# Nanobody mutations against the toxin HicA

The target is the toxin HicA from Bacillota.

Target sequence: MPSWSDLENFLKRDGWVLVRQNGRDKLYEKTLPDGVVLRTAVSKGTGEIGKGLFNRILKQQLRTNKEYFNSKK

Starting nanobody, numbered sequentially along the chain: QVQLQESGGGLVQPGGSLRLSCAASGRLGDYYTMSWFRQAPGKEREFVAVVGSEGGNTFYADSVQGRFTVSRDDAKNTVYLQMNSLKPEDTAVYYCAITDYLGRPGAETYWGQGTQVTVSS

In silico complex, binder last:
Amino acid sequence: MPSWSDLENFLKRDGWVLVRQNGRDKLYEKTLPDGVVLRTAVSKGTGEIGKGLFNRILKQQLRTNKEYFNSKK
Amino acid sequence: QVQLQESGGGLVQPGGSLRLSCAASGRLGDYYTMSWFRQAPGKEREFVAVVGSEGGNTFYADSVQGRFTVSRDDAKNTVYLQMNSLKPEDTAVYYCAITDYLGRPGAETYWGQGTQVTVSS
Repeated sequence: MPSWSDLENFLKRDGWVLVRQNGRDKLYEKTLPDGVVLRTAVSKGTGEIGKGLFNRILKQQLRTNKEYFNSKK
Repeated sequence: QVQLQESGGGLVQPGGSLRLSCAASGRLGDYYTMSWFRQAPGKEREFVAVVGSEGGNTFYADSVQGRFTVSRDDAKNTVYLQMNSLKPEDTAVYYCAITDYLGRPGAETYWGQGTQVTVSS
């Protein structure tokens, strides 16, 4: 499973920018051309993201798939 | 209510430069991103550049990487787009956008009215 660092690498390579980093998590946003804003949080801790959580992040927050994620991580 | 005003567009020859500005007025939260999009005739609006609220966090569309530089002046709530080595393909209406994080789920994206950039001989 990917690490939190893998997720952050993907975000920086897929047009997401850091909005806020106070507290436990870093908040990233991506503004789409129609004005829709996507958001996800990256834990400042180390380790792997749990399978269920990662699948929810991919589908619900990043609106992408594992193949595309792996191509940019 | 936040209002955005772009300026700096115009007609320029290929290889030339322009600097776009976008000033925000109204009430913004503590965390917001500032972006540039563009729309050429007959095409969909496309992403150009973005800068995050922590400064230095930038990202560029492949088509402008190395030629355009986005920056922000938080004291003036203003975002800039320095456009160098301009090409006819850069001809478009350029829109600035601000996404204001309001401390909870949901954000508001505010759009400017756009400024025309024309790169032609």

Every structure and outcome here comes from computational prediction, with nothing measured in an assay.

## Trial 1: Phe59Leu

The starting nanobody is the first template. Its Phe59, in CDR2, rests against the target's Arg13 and Gly15. Phe59Leu is predicted to impair binding severely, and no reliable complex emerges. Leucine is still hydrophobic, but it probably cannot cover this helix end and loop as a flat ring does.

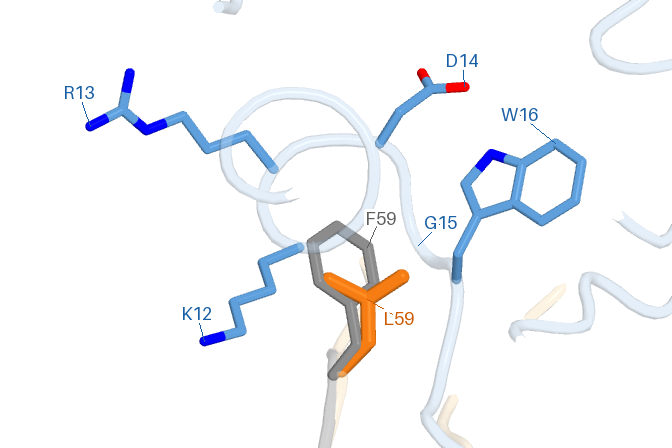
Phe59Leu laid onto the template's pose near target Arg13 and Gly15, with the old side chain gray, the new one orange and target residues blue. Dashes in these pictures mark polar contacts in a single prediction; only those that persist from model to model count as bonds in the text.

## Trial 2: Thr99Trp

The binder's Thr99, in CDR3, hydrogen-bonds to the target's Thr31 and touches its Val37. Basically, Thr99Trp pushes predicted binding far downward. The variant has no trustworthy pose, likely because the indole both removes the hydroxyl and needs much more room.

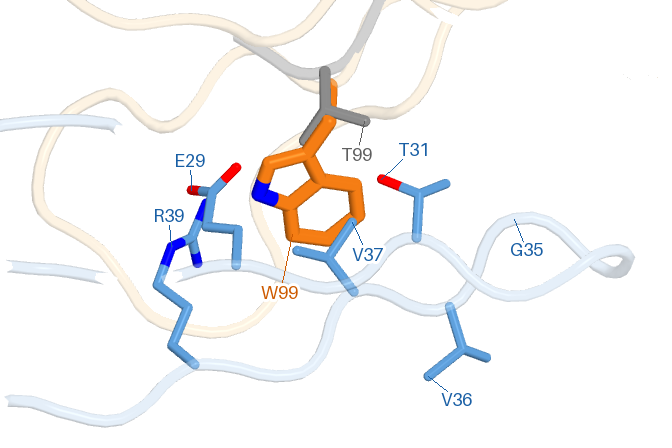
Thr99Trp laid onto the template's pose beside target Thr31 and Val37.

## Trial 3: Ser53Pro/Thr99Ser/Tyr101His/Ala107Phe

In CDR2, Ser53 hydrogen-bonds to the backbone of target Leu18 and Val19 and touches Val19. In CDR3, Thr99 meets target Thr31 and Val37, Tyr101 lies against Val19, Leu27 and Arg39, and Ala107 touches Val37. When you put all four mutations into the binder, predicted affinity rises, and this variant becomes the template.

Pro53 loses the hydrogen bonds but stays against Val19, while Ser99 keeps only the bond to Thr31. His101 touches Val19 and Glu29 and hydrogen-bonds to the latter, and Phe107 spans Val37 and Arg39. Elsewhere, the binder's Tyr31 loses a hydrogen bond to target Asn22. The new polar pairing and wider coverage may outweigh the losses, but no single mutation can take the credit.

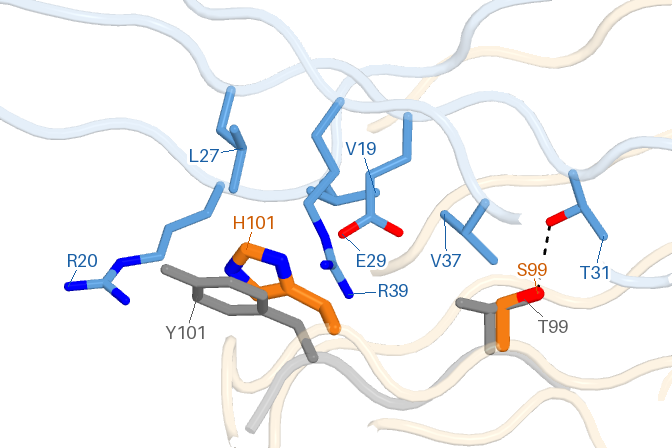
Tyr101His and Thr99Ser with target Val19, Glu29, Thr31 and Val37.

## Trial 4: Thr33Arg

The binder's Thr33, in CDR1, sits against Val17 on a target strand. Predicted affinity following Thr33Arg turns out much lower, with no dependable binding mode. A long, charged side chain is presumably hard to fit where a compact one meets a hydrophobic valine.

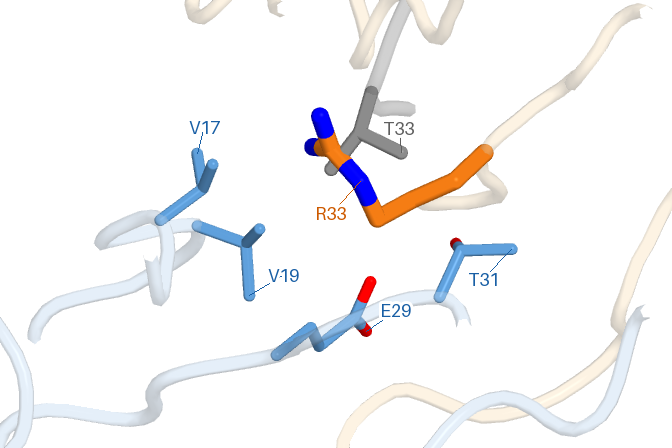
Thr33Arg with target Val17, Val19, Glu29 and Thr31.

## Trial 5: Val51Ala/Ser99Arg/His101Tyr/Phe107Gly

The binder's Val51, in CDR2, makes no steady target contact. Ser99 bonds to target Thr31, His101 meets Val19 and Glu29, and Phe107 covers Val37 and Arg39. This variant's predicted affinity sinks far below the template's, and its placement is unreliable. Arginine may crowd position 99, and glycine leaves no side chain at 107, but the four effects cannot be separated.

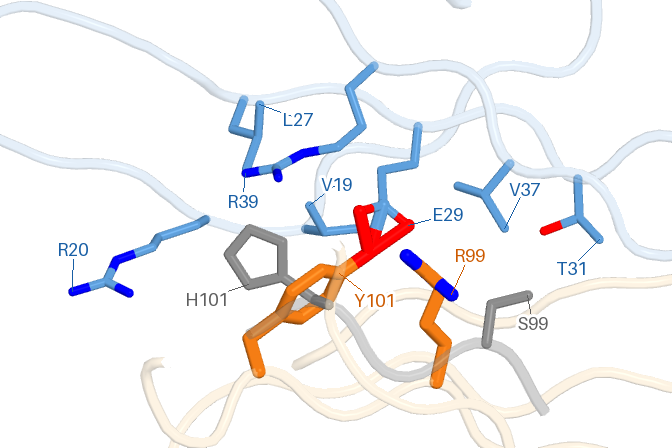
His101Tyr and Ser99Arg with target Val19, Glu29, Thr31 and Arg39.

## Trial 6: Phe59Ser

In the current template, the binder's Phe59 lies along target Lys12, Arg13, Asp14 and Gly15. Phe59Ser is expected to weaken binding drastically, and it yields no credible complex. As with leucine, the likely problem is the missing ring, whose surface a small polar residue cannot replace.

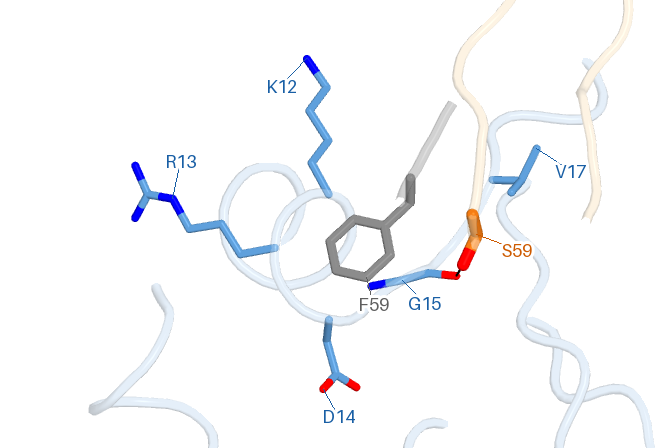
Phe59Ser beside the target stretch from Lys12 to Gly15.

## Trial 7: Val50Tyr/Pro53Tyr/His101Met/Thr109His

In CDR2, Val50 touches target Val17 and Pro53 touches Val19. In CDR3, His101 meets target Val19 and Glu29, while Thr109 touches Gly35 and hydrogen-bonds to its backbone. Basically, this combination sends computed binding sharply downward, leaving no convincing pose. Two tyrosines may overfill the space along the strand, and methionine cannot replace the bond to Glu29, though any of the four could be responsible.

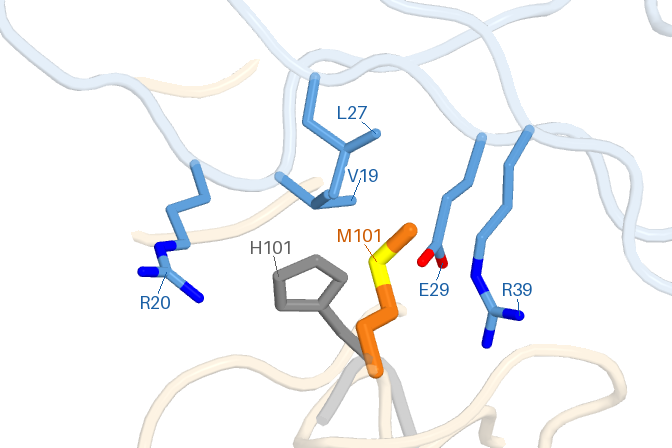
His101Met laid onto the template's pose near target Val19 and Glu29.

## Trial 8: Ser99Glu

The binder's Ser99 holds a hydrogen bond to target Thr31. When you put Ser99Glu into the binder, predicted affinity falls steeply and the docking becomes uncertain. Glutamate is longer and would bring negative charge near the target's Glu29. Since neutral tryptophan also fares badly here, size is the simpler shared explanation.

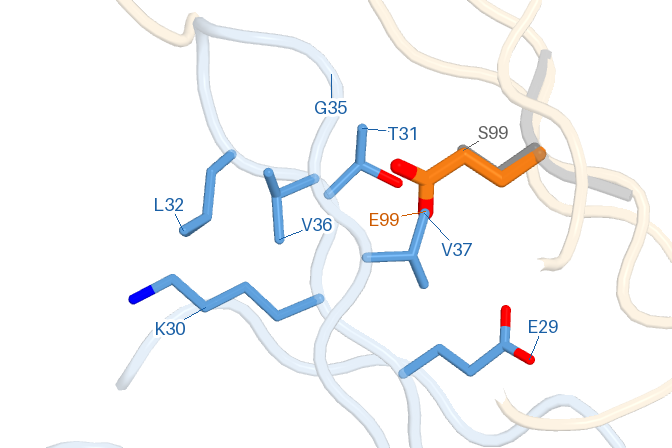
Ser99Glu laid onto the template's pose near target Glu29, Thr31 and Val37.

## Trial 9: Thr109Lys

The binder's Thr109 touches the target's loop at Gly35 and hydrogen-bonds to the backbone there. Modelled affinity following Thr109Lys turns out far lower, and no well-defined complex forms. Lysine can donate hydrogen bonds, but its amine probably sits too far out to replace a short-range hydroxyl.

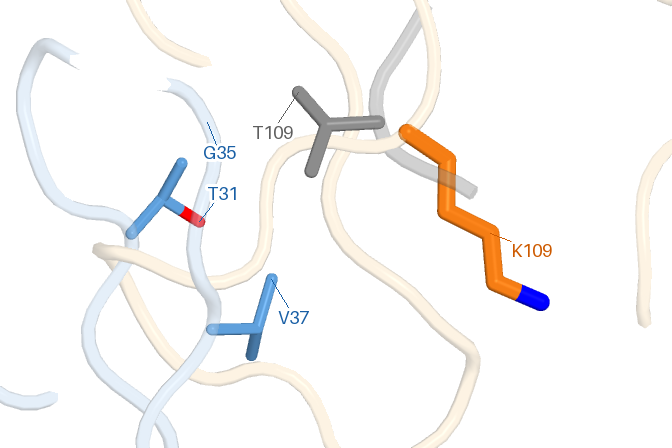
Thr109Lys laid onto the template's pose near target Thr31, Gly35 and Val37.

## Trial 10: Ser99Thr

This mutation restores the starting residue at binder position 99, where serine bonds to target Thr31. The Ser99Thr variant's predicted affinity stays about level with the template's, so serine is retained. Threonine keeps the bond and regains contact with target Val37. Either small hydroxyl residue seems to serve, which suggests that the gain in trial 3 comes from the other mutations.

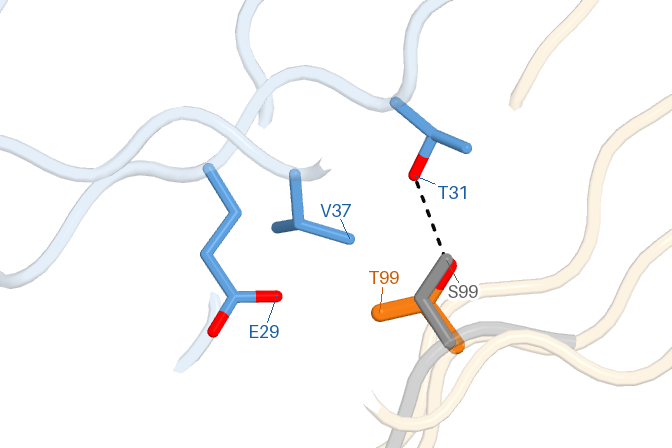
Ser99Thr with target Glu29, Thr31 and Val37.

## Trial 11: Gly52Asn/Ser99Gln/His101Tyr/Phe107Gln

The binder's Gly52, in CDR2, only grazes target Val17 and Leu18. Ser99 bonds to target Thr31, His101 meets Val19 and Glu29, and Phe107 covers Val37 and Arg39. Together, these mutations are predicted to impair binding greatly, with no reliable arrangement of the two chains. Added bulk at 52 and 99, or a polar group against Val37, could each contribute. Tyr101 is present in the starting complex, so it is a less obvious suspect.

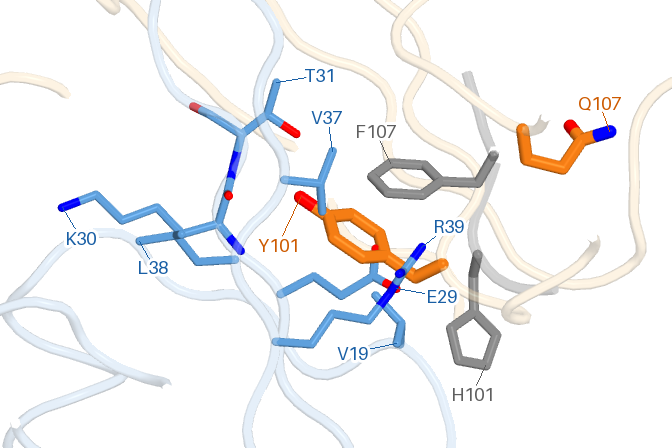
His101Tyr and Phe107Gln laid onto the template's pose near target Val19, Glu29, Val37 and Arg39.

## Trial 12: Thr109Tyr

The template's Thr109 sits against target Gly35, bonded to its backbone. Basically, Thr109Tyr drives predicted binding a long way down. Tyrosine does reach target Thr31, Gly35 and Val37, but the backbone bond is gone, and the binder's framework Trp111 loses contact with target Pro33. The ring seems to disturb the fit around this loop, so touching more residues is no guarantee of a better interface.

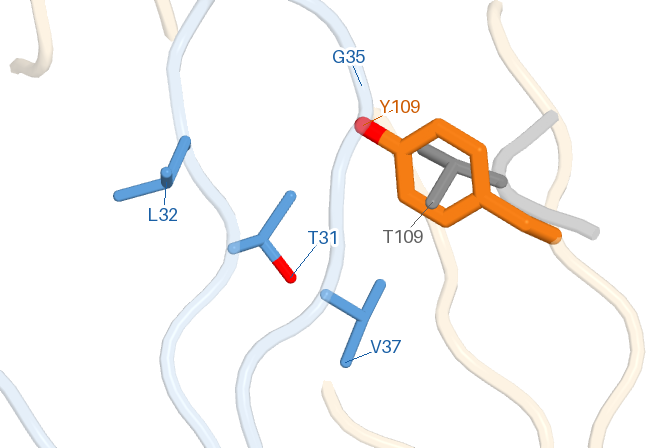
Thr109Tyr with target Thr31, Leu32, Gly35 and Val37.

## Trial 13: Phe107Val

The binder's Phe107 lies across target Val37 and Arg39. When you put Phe107Val into the binder, predicted affinity rises, and this variant becomes the template. Valine touches the same residues, so the contacts alone don't explain the gain. A compact, branched side chain may simply settle against this strand more easily than a ring.

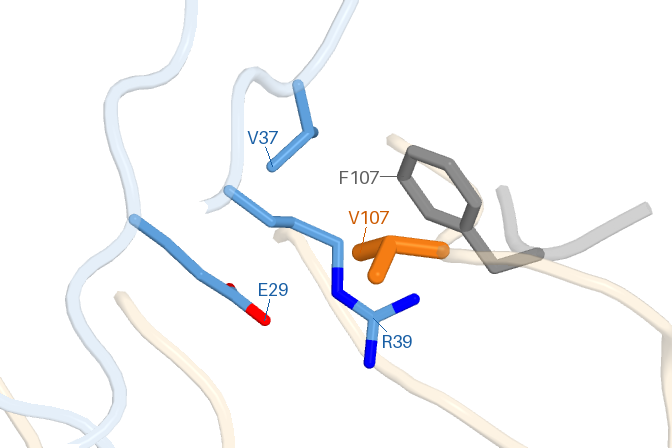
Phe107Val with target Glu29, Val37 and Arg39.

## Trial 14: Gly56Pro

The binder's Gly56, in CDR2, only brushes target Leu18. Computed affinity following Gly56Pro turns out essentially unchanged, and glycine stays in the template. Proline makes no steady target contact. The binder's Asn57 gains contact with target Leu18 but loses a hydrogen bond to the Trp16 backbone, while His101 regains a bond to target Glu29 that the current template lacks. These shifts may roughly cancel.

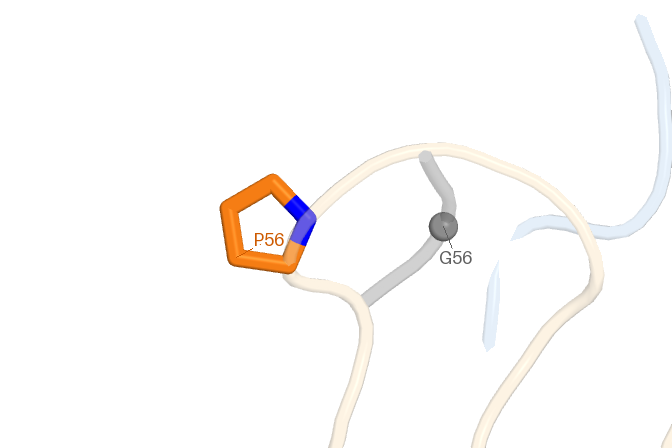
Gly56Pro, with the old binder laid onto the new pose and no target residue close enough to be drawn.

## Trial 15: Phe59Trp

The binder's Phe59 now rests on target Arg13, Asp14 and Gly15. The Phe59Trp variant's predicted affinity drops below the template's, though less drastically than in the leucine and serine trials. Tryptophan touches the same residues, so the contacts don't account for the loss. An aromatic face probably preserves the binding mode, with the larger ring fitting less well.

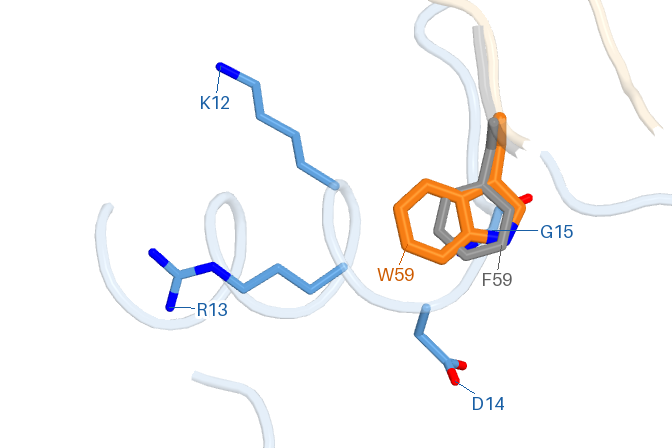
Phe59Trp beside target Lys12, Arg13, Asp14 and Gly15.

## Trial 16: Gly52Lys

The binder's Gly52 makes only glancing contact with target Val17 and Leu18. Gly52Lys is predicted to damage binding badly, and the variant finds no dependable pose. There may be no room for a side chain against this strand, or CDR2 may need glycine's backbone freedom. Evidently, a residue with little contact is not always free to change.

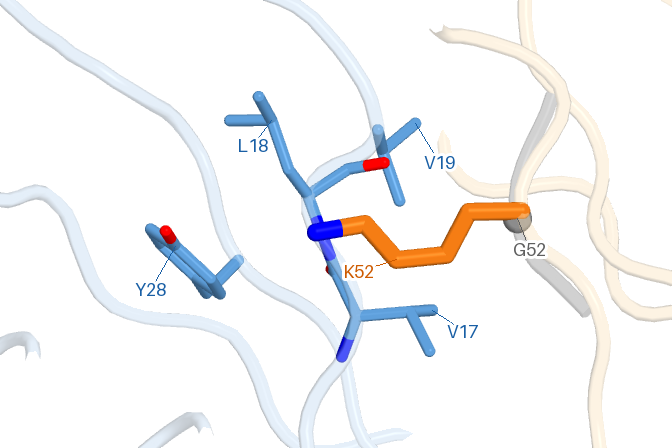
Gly52Lys laid onto the template's pose near target Val17, Leu18, Val19 and Tyr28.

## The best design and what HicA wants

The best design is the template from trial 13, which carries Ser53Pro/Thr99Ser/Tyr101His/Ala107Val relative to the start. It is predicted to bind better than the starting nanobody, and its interface is modelled with confidence.

Final sequence: QVQLQESGGGLVQPGGSLRLSCAASGRLGDYYTMSWFRQAPGKEREFVAVVGPEGGNTFYADSVQGRFTVSRDDAKNTVYLQMNSLKPEDTAVYYCAISDHLGRPGVETYWGQGTQVTVSS

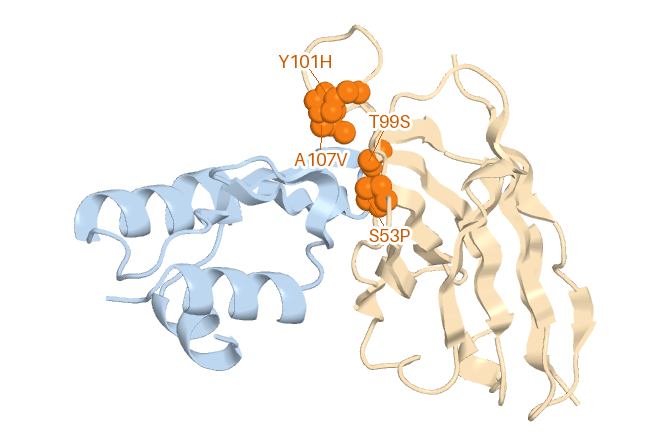
The whole final complex, with the target pale blue, the binder pale orange and side chains that differ from the start as orange spheres.

Against the target's Arg13 to Gly15, the predictions favor phenylalanine at binder position 59. Tryptophan costs something, and leucine or serine costs far more.

Along the target strand from Val17 to Val19, they favor compact residues. The binder's Thr33 and Val50 meet Val17, Pro53 meets Val19, and Asn57 hydrogen-bonds to the backbone of Trp16 and Leu18. Gly52 is best left in place, while position 56 tolerates proline.

In CDR3, they favor short hydroxyl side chains: serine or threonine at 99 for target Thr31, and threonine at 109 for the Gly35 backbone. Valine is preferred to phenylalanine at 107, against target Val37 and Arg39. His101 is never tested alone and makes no steady contact in the final model, so its value is uncertain.

The binder's framework Phe37, Arg45 and Trp111 gather around the target's Pro33 loop, and its Tyr31 touches target Arg20, but none of these is mutated. Above all, the predictions favor avoiding long or bulky side chains at binder positions 33, 52, 99 and 109, where every such substitution tried brings a large loss.